# A nanobody against a plant F-box/kelch-repeat protein

The starting design is a 124-residue nanobody that rests its CDR2 and CDR3 loops against strands and loops of an F-box/kelch-repeat protein from flowering plants (Mesangiospermae).

Target sequence, possibly a single domain: MHASAVVDGKVYAMADRGGIALDPRCGALESVGTELDLGWRGRACVVDDILYCYDYLGKIKGFDVKSGVWKELKGLPRFLCGATMADLGGKLVVVWECGGGNGKDMDIWCAEIQVSKKNGELWGEVDWFEKVLSVPKGEWRLWWLGRDSDGWG

Starting nanobody: QVQLQESGGGLVQAGGSLRLSCTTSGRTSIIAIVSWFRQAPGEEREFVGAILWGASSAYYADSVKGRFTISRDNAKNTFYLQMNSLKTEDTAVYYCAAGDSFGGIPSESTYDYWGQGTQVTVSS

The two are predicted to dock like this:
Amino acid sequence: MHASAVVDGKVYAMADRGGIALDPRCGALESVGTELDLGWRGRACVVDDILYCYDYLGKIKGFDVKSGVWKELKGLPRFLCGATMADLGGKLVVVWECGGGNGKDMDIWCAEIQVSKKNGELWGEVDWFEKVLSVPKGEWRLWWLGRDSDGWG
Amino acid sequence: QVQLQESGGGLVQAGGSLRLSCTTSGRTSIIAIVSWFRQAPGEEREFVGAILWGASSAYYADSVKGRFTISRDNAKNTFYLQMNSLKTEDTAVYYCAAGDSFGGIPSESTYDYWGQGTQVTVSS
């Protein structure tokens, strides 16, 4: 696993095992704590100083570096493993692909999730979800190969 | 594991409104998505709209967008289809369906659990 994030002014960089936290204001380097390291799976994104990623069941969890614990993002269904997660304007965005209902197209779906904190618990609400693109299956592989290199916005 | 029951169908004049209910029971904690489909006589079943668990809004087929609204009441384990500005072409048996995961949202294969349907008839 190779991932990075900026949380609370520090840069976190993760390798296959372990990682570092860098404070760029003073140059201090330290190993990341065991709790963050064991729970950080795949690509993550940061909203309001909480680092979000998927667990192995497709649920979303968040890590607050100040408290040092992972908590489930409650109120949401399980998402497909491998769905892309990103931060957009202070919200979580989830993007996934599936075959279209007509059997000839591949569809790309997007959901926007408002996150909030209540009584120390993390809550999510899906603001909207929509089919954002439909492509013929013959063109699908070219579309996917360009996604990671083009930097989806 | 999940049972669905539609209700609220009936006869209504064109331009009128009707609210359908879909009550869920059994192992409802596994539900990730609920959808409404409809089928007119002699036609294939048509996607109407869907709502993800935890969503404040829903996704709709173009033919009903702006006229139909899906909502839920988690305390009653019930989902609603509010149908406004009804047209004679909305006449069909309406089905609710649920899936424990989601993928192709308009696809019937996404949904493992189905109700028995409720008839909506829109007269001119």

Both chains are numbered sequentially, without an antibody numbering scheme. All structures are computed, and each outcome comes from comparing predicted interfaces rather than from measurement.

The binder's Leu52, Ala55, Tyr59 and Ile105 gather around target Phe129, while its Tyr59, Ile105 and Pro106 cover target Trp109. Binder Phe102 lies against target Pro77, Phe79 and Trp96. Hydrogen bonds link CDR2 to the backbone of target Val126 and Asp127, and binder Asp100 to target Arg78.

## Round 1: p.Ser57Asp, p.Phe102Trp and p.Gly104Glu

Together, these mutations are predicted to destabilize binding, so the starting design remains the running best. Originally, Ser57 hydrogen-bonds to the backbone of target Asp127, Phe102 occupies a hydrophobic patch, and Gly104 grazes target Cys98 and Gly99. The variant cannot be placed reliably, leaving added charge and bulk as untested explanations.

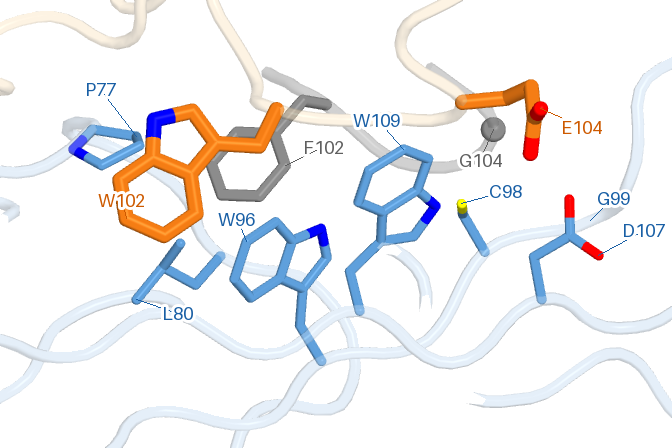
Mutations p.Phe102Trp and p.Gly104Glu, with old side chains gray, new ones orange, and target residues including Trp96 and Cys98 blue. Each close-up shows one of several predicted models, with close polar atoms joined by dashes; the text follows the consensus of the predictions, so the two can differ.

## Round 2: p.Gly54Asn and p.Pro106Ile

With this pair, the nanobody is predicted to bind more tightly and becomes the running best. Ile106 keeps proline's contact with target Trp109 and also reaches target Gly101. Asn54 gives up glycine's backbone hydrogen bond to target Val126 and only brushes target Gly75 and Glu125.

Binder Ala55 loses its packing and Ser56 a backbone bond, but binder Ala32, Leu52 and Ser57 gain contacts with target Pro77, Val126 and Phe129, respectively. The benefit may lie in this redistributed packing, though neither mutation is tested alone.

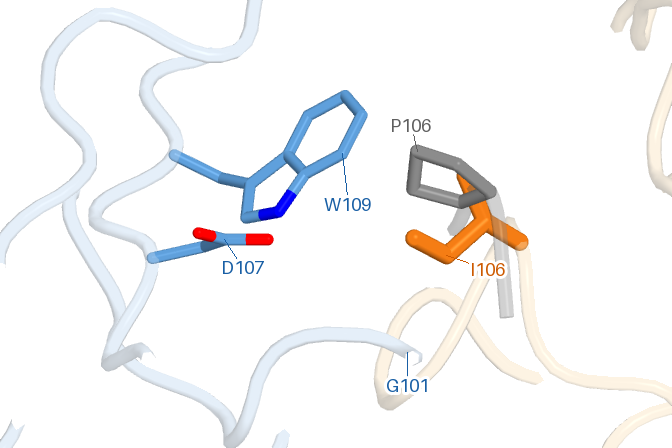
Mutation p.Pro106Ile beside target Gly101, Asp107 and Trp109.

## Round 3: p.Ile33Val and p.Asn54Ser

Under these mutations, modelled binding is far worse, and both are discarded. Neither residue at position 33 holds a steady target contact. Ser54 restores the backbone bond to target Val126, but binder Ser57 leaves target Phe129 and binder Asp100 loses its backbone bond to target Arg78. These exchanges do not readily explain so large a decline.

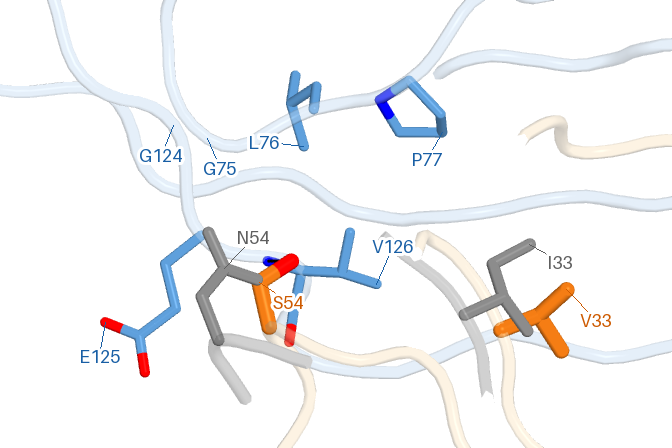
Mutations p.Asn54Ser and p.Ile33Val with target Pro77, Glu125 and Val126.

## Round 4: p.Leu52Gly and p.Ser57Thr

Relative to the running best, this pair makes a poorer predicted binder and is dropped. Leu52 packs against target Val126 and Phe129, and Ser57 against the latter, whereas their replacements make only glancing contact. Hydrogen bonds elsewhere are both gained and lost. Uncovering the target's hydrophobic side chains plausibly contributes to the decline.

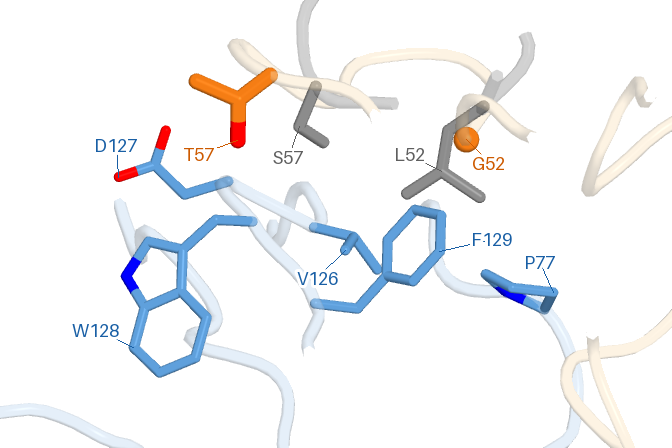
Mutations p.Ser57Thr and p.Leu52Gly near target Val126, Asp127 and Phe129.

## Round 5: p.Leu52Phe and p.Ile106Thr

The computed effect on binding is destabilizing, and the running best stands. Phe52 keeps leucine's partners, while the smaller, more polar Thr106 retains target Trp109 but loses target Gly101. Despite new contacts from binder Asn54 and Ala55, the binder's Ser57 and Phe102 both leave target Phe129, suggesting that a ring at position 52 may displace its neighbours.

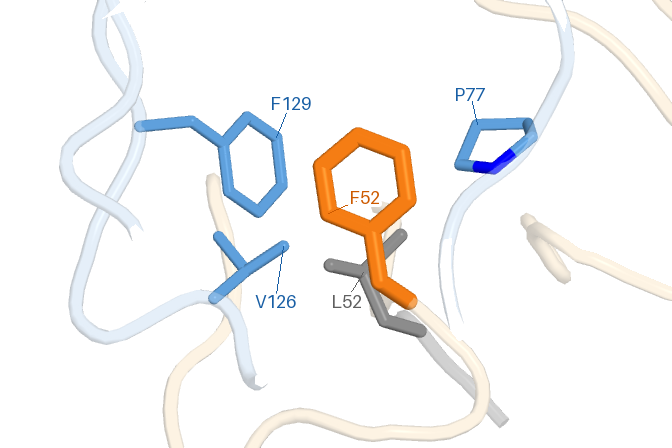
Mutation p.Leu52Phe with target Pro77, Val126 and Phe129.

## Round 6: p.Ser101Asp and p.Phe102Ile

This variant is expected to bind more loosely and is set aside. Position 101 stays at the margin, with Asp101 forming no salt bridge to nearby target Arg78. Ile102 still meets target Pro77, Phe79 and Trp96, but lacks phenylalanine's reach to target Val126 and Phe129 and its backbone bonds to target Arg78 and Trp96. A shorter, branched side chain probably fills this site less well.

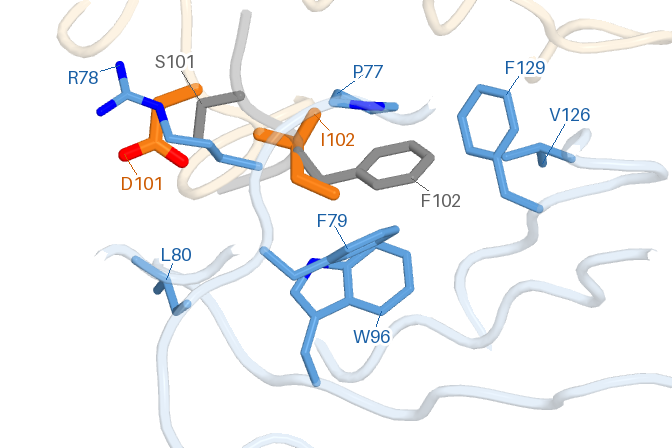
Mutations p.Phe102Ile and p.Ser101Asp among target Arg78, Phe79 and Trp96.

## Round 7: p.Ala50Tyr, p.Phe102His and p.Gly103Trp

Predicted binding is far worse under these three mutations, and none is kept. Beforehand, Ala50 just reaches target Phe129, and Gly103 skims the surface around target Trp96. No dependable pose emerges, so crowding by the large rings, or a polar histidine in Phe102's hydrophobic site, remains conjecture.

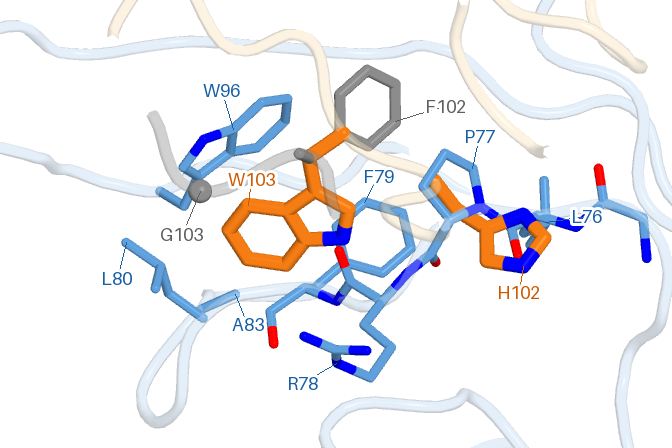
Mutations p.Phe102His and p.Gly103Trp, laid onto the earlier design's pose, near target Phe79, Leu80 and Trp96.

## Round 8: p.Ala32Arg, p.Ser57Leu and p.Asp100Glu

Compared with the running best, this combination gives a much poorer predicted binder and is rejected. It alters Ala32 on target Pro77, Ser57 on target Phe129, and Asp100, which holds target Arg78 through a salt bridge and a backbone bond. Each replacement is longer and may not fit, but the variant's placement is too uncertain to tell.

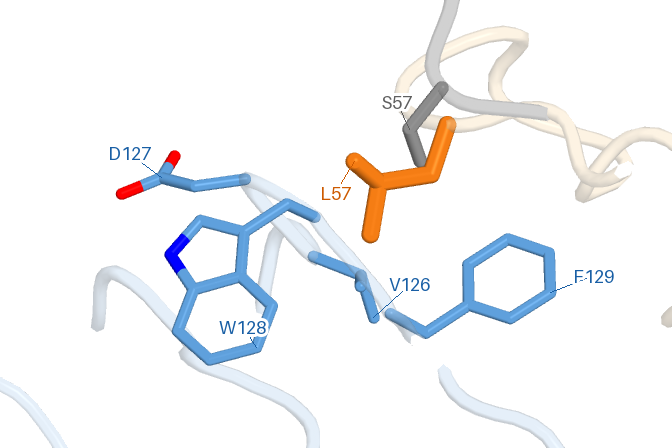
Mutation p.Ser57Leu, superimposed on the earlier design's pose, beside target Val126 through Phe129.

## Round 9: p.Leu52Ile and p.Phe102Tyr

These mutations strongly destabilize modelled binding and are not carried forward. Leu52 and Phe102 share target Val126 and Phe129, and no trustworthy contacts can be assigned to their replacements. Altered branching or an added hydroxyl may be enough to upset a closely fitted hydrophobic cluster.

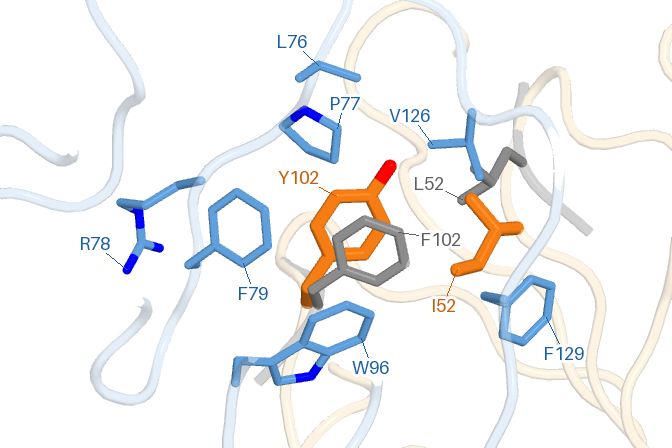
Mutations p.Phe102Tyr and p.Leu52Ile with target Trp96, Val126 and Phe129.

## Round 10: p.Ala50Trp and p.Asn54Leu

With these changes, the nanobody is predicted to bind far more loosely, leaving the running best unchanged. Ala50 lightly touches target Phe129, as Asn54 does target Gly75 and Glu125. The variant has no reliable pose, although a shortage of room at position 50 would also fit round 7.

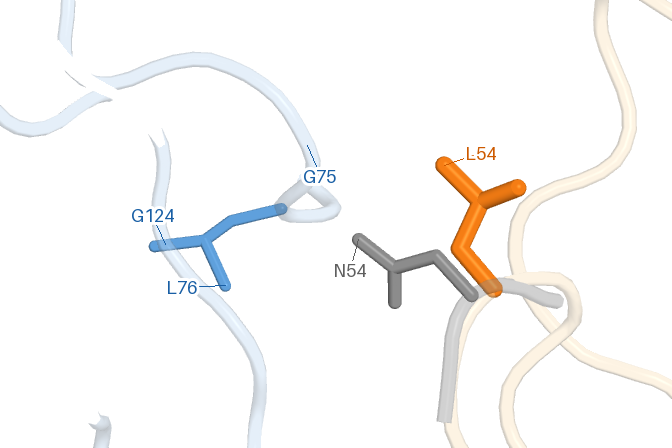
Mutation p.Asn54Leu near target Gly75, Leu76 and Gly124.

## Round 11: p.Ser101Asn, p.Gly104Asn and p.Ile105Val

Under this set, computed binding is better, and all three enter the running best. Where Gly104 has no steady contact, Asn104 packs against target Cys98 and Asp107 and hydrogen-bonds to target Asp107, Trp109 and the Gly99 backbone. An amide suits these partners because it both donates and accepts hydrogen bonds.

Asn101 replaces serine's light touch with packing against target Arg78 and Leu80, and Val105 preserves isoleucine's contacts with target Trp109 and Phe129. The new polar network is a likely contributor, but its share cannot be isolated.

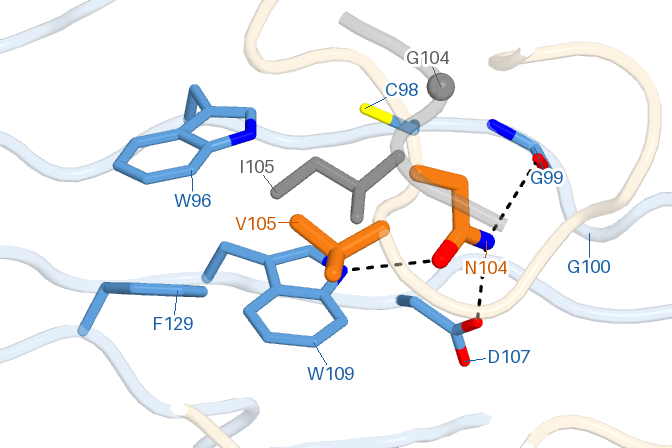
Mutations p.Gly104Asn and p.Ile105Val with target Gly99, Asp107, Trp109 and Phe129.

## Round 12: p.Ala50Gln, p.Phe102Ile and p.Asn104Tyr

Against the running best, this variant is a far poorer predicted binder and is discarded. It enlarges Ala50 beside target Phe129, removes the Phe102 ring from target Trp96, and replaces the amide bonded to target Asp107 and Trp109. Any of these could matter, and without a credible pose the cause stays unresolved.

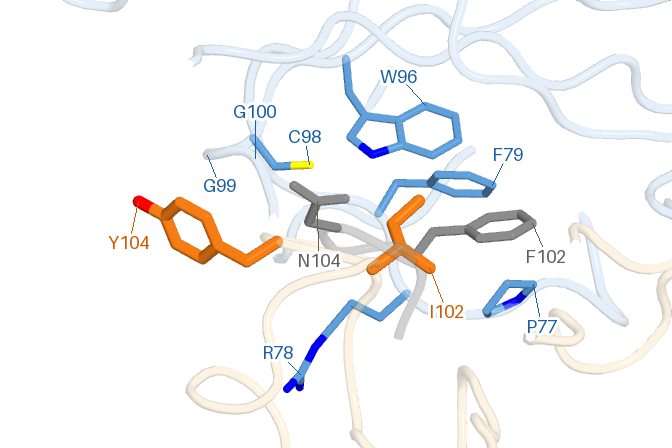
Mutations p.Phe102Ile and p.Asn104Tyr near target Phe79, Trp96 and Cys98.

## Round 13: p.Ser56Trp and p.Ser57Met

The pair is predicted to be strongly destabilizing for binding and is dropped. Position 56 makes no lasting contact before or after. Met57 lies against target Asp127 and Trp128, forfeiting serine's contact with target Phe129 and its hydrogen bonds to the backbone of target Val126 and Asp127. A small hydroxyl side chain appears better suited to this strand.

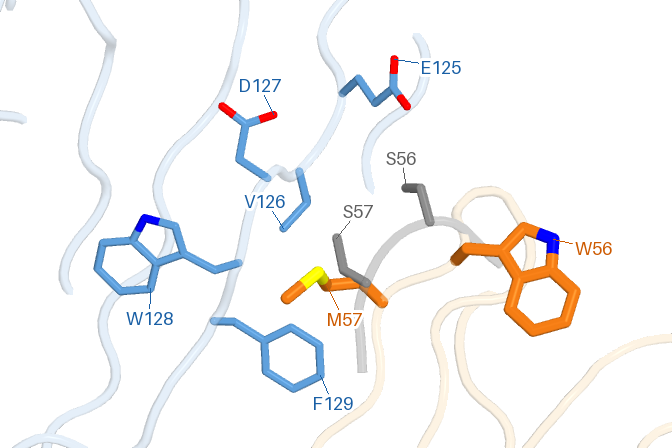
Mutations p.Ser57Met and p.Ser56Trp along target Glu125 through Phe129.

## Round 14: p.Phe102Leu and p.Glu108Pro

The resulting nanobody is expected to bind more loosely, so neither mutation is retained. Leu102 keeps much of phenylalanine's packing but loses target Phe129 and the hydrogen bond to target Trp96. Binder Asp100 also loses its backbone bond to target Arg78. Position 108 has no steady contact in either form, although proline could reshape the loop.

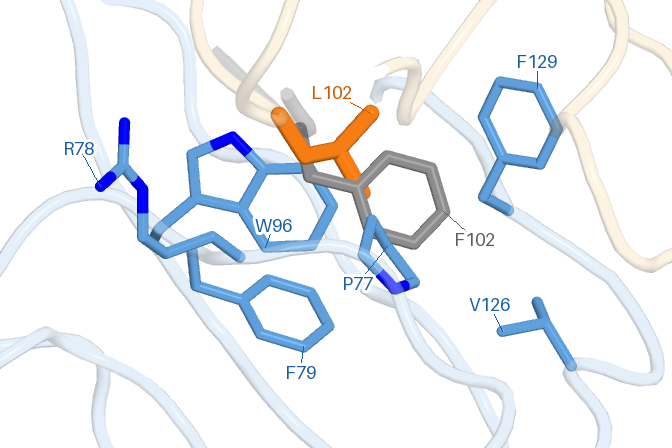
Mutation p.Phe102Leu among target Pro77, Phe79, Trp96 and Phe129.

## Round 15: p.Ala32Ser and p.Ala55Ser

With these two serines, predicted binding is better, and the variant becomes the running best. Ser32 rests on target Pro77 as alanine does. Position 55, previously without steady contact, now brushes target Glu125 and Val126, and binder Ser57 gains packing against the latter. Neither new hydroxyl hydrogen-bonds to the target, so the contacts explain the gain only partly.

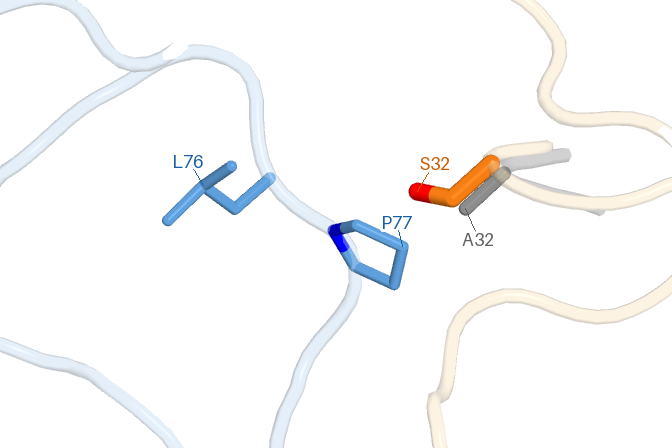
Mutation p.Ala32Ser beside target Leu76 and Pro77.

## The resulting design and the target's preferences

The overall best carries p.Ala32Ser, p.Gly54Asn, p.Ala55Ser, p.Ser101Asn, p.Gly104Asn, p.Ile105Val and p.Pro106Ile. Its predicted binding is far better than the starting design's, with moderate confidence in the interface.

Final nanobody: QVQLQESGGGLVQAGGSLRLSCTTSGRTSIISIVSWFRQAPGEEREFVGAILWNSSSAYYADSVKGRFTISRDNAKNTFYLQMNSLKTEDTAVYYCAAGDNFGNVISESTYDYWGQGTQVTVSS

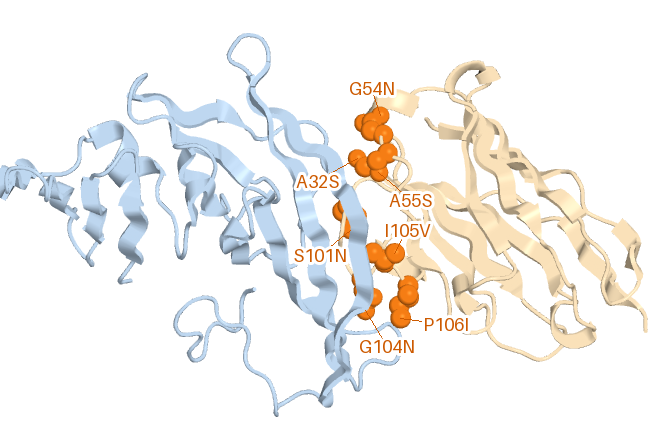
The final complex, with the target pale blue, the binder pale orange, and side chains that differ from the start as orange spheres.

The predictions favor hydrophobic cover of the target's aromatic surface. Binder Phe102 meets target Pro77, Phe79, Trp96 and Phe129, binder Leu52 spans target Val126 and Phe129, and binder Tyr59, Val105 and Ile106 surround target Trp109.

Around this core, they favor compact polar residues: Ser57 for the backbone of target Val126 and Asp127, Asp100 and Asn101 for target Arg78, and Asn104 for target Gly99, Asp107 and Trp109. Serines at binder positions 32 and 55 and asparagine at 54 complete the rim.

They disfavor replacing the binder's Phe102, Leu52 or Ser57, even conservatively, and enlarging its Ala50. Every such variant fares worse, although each carries other mutations, so this advice rests on recurring patterns rather than isolated effects.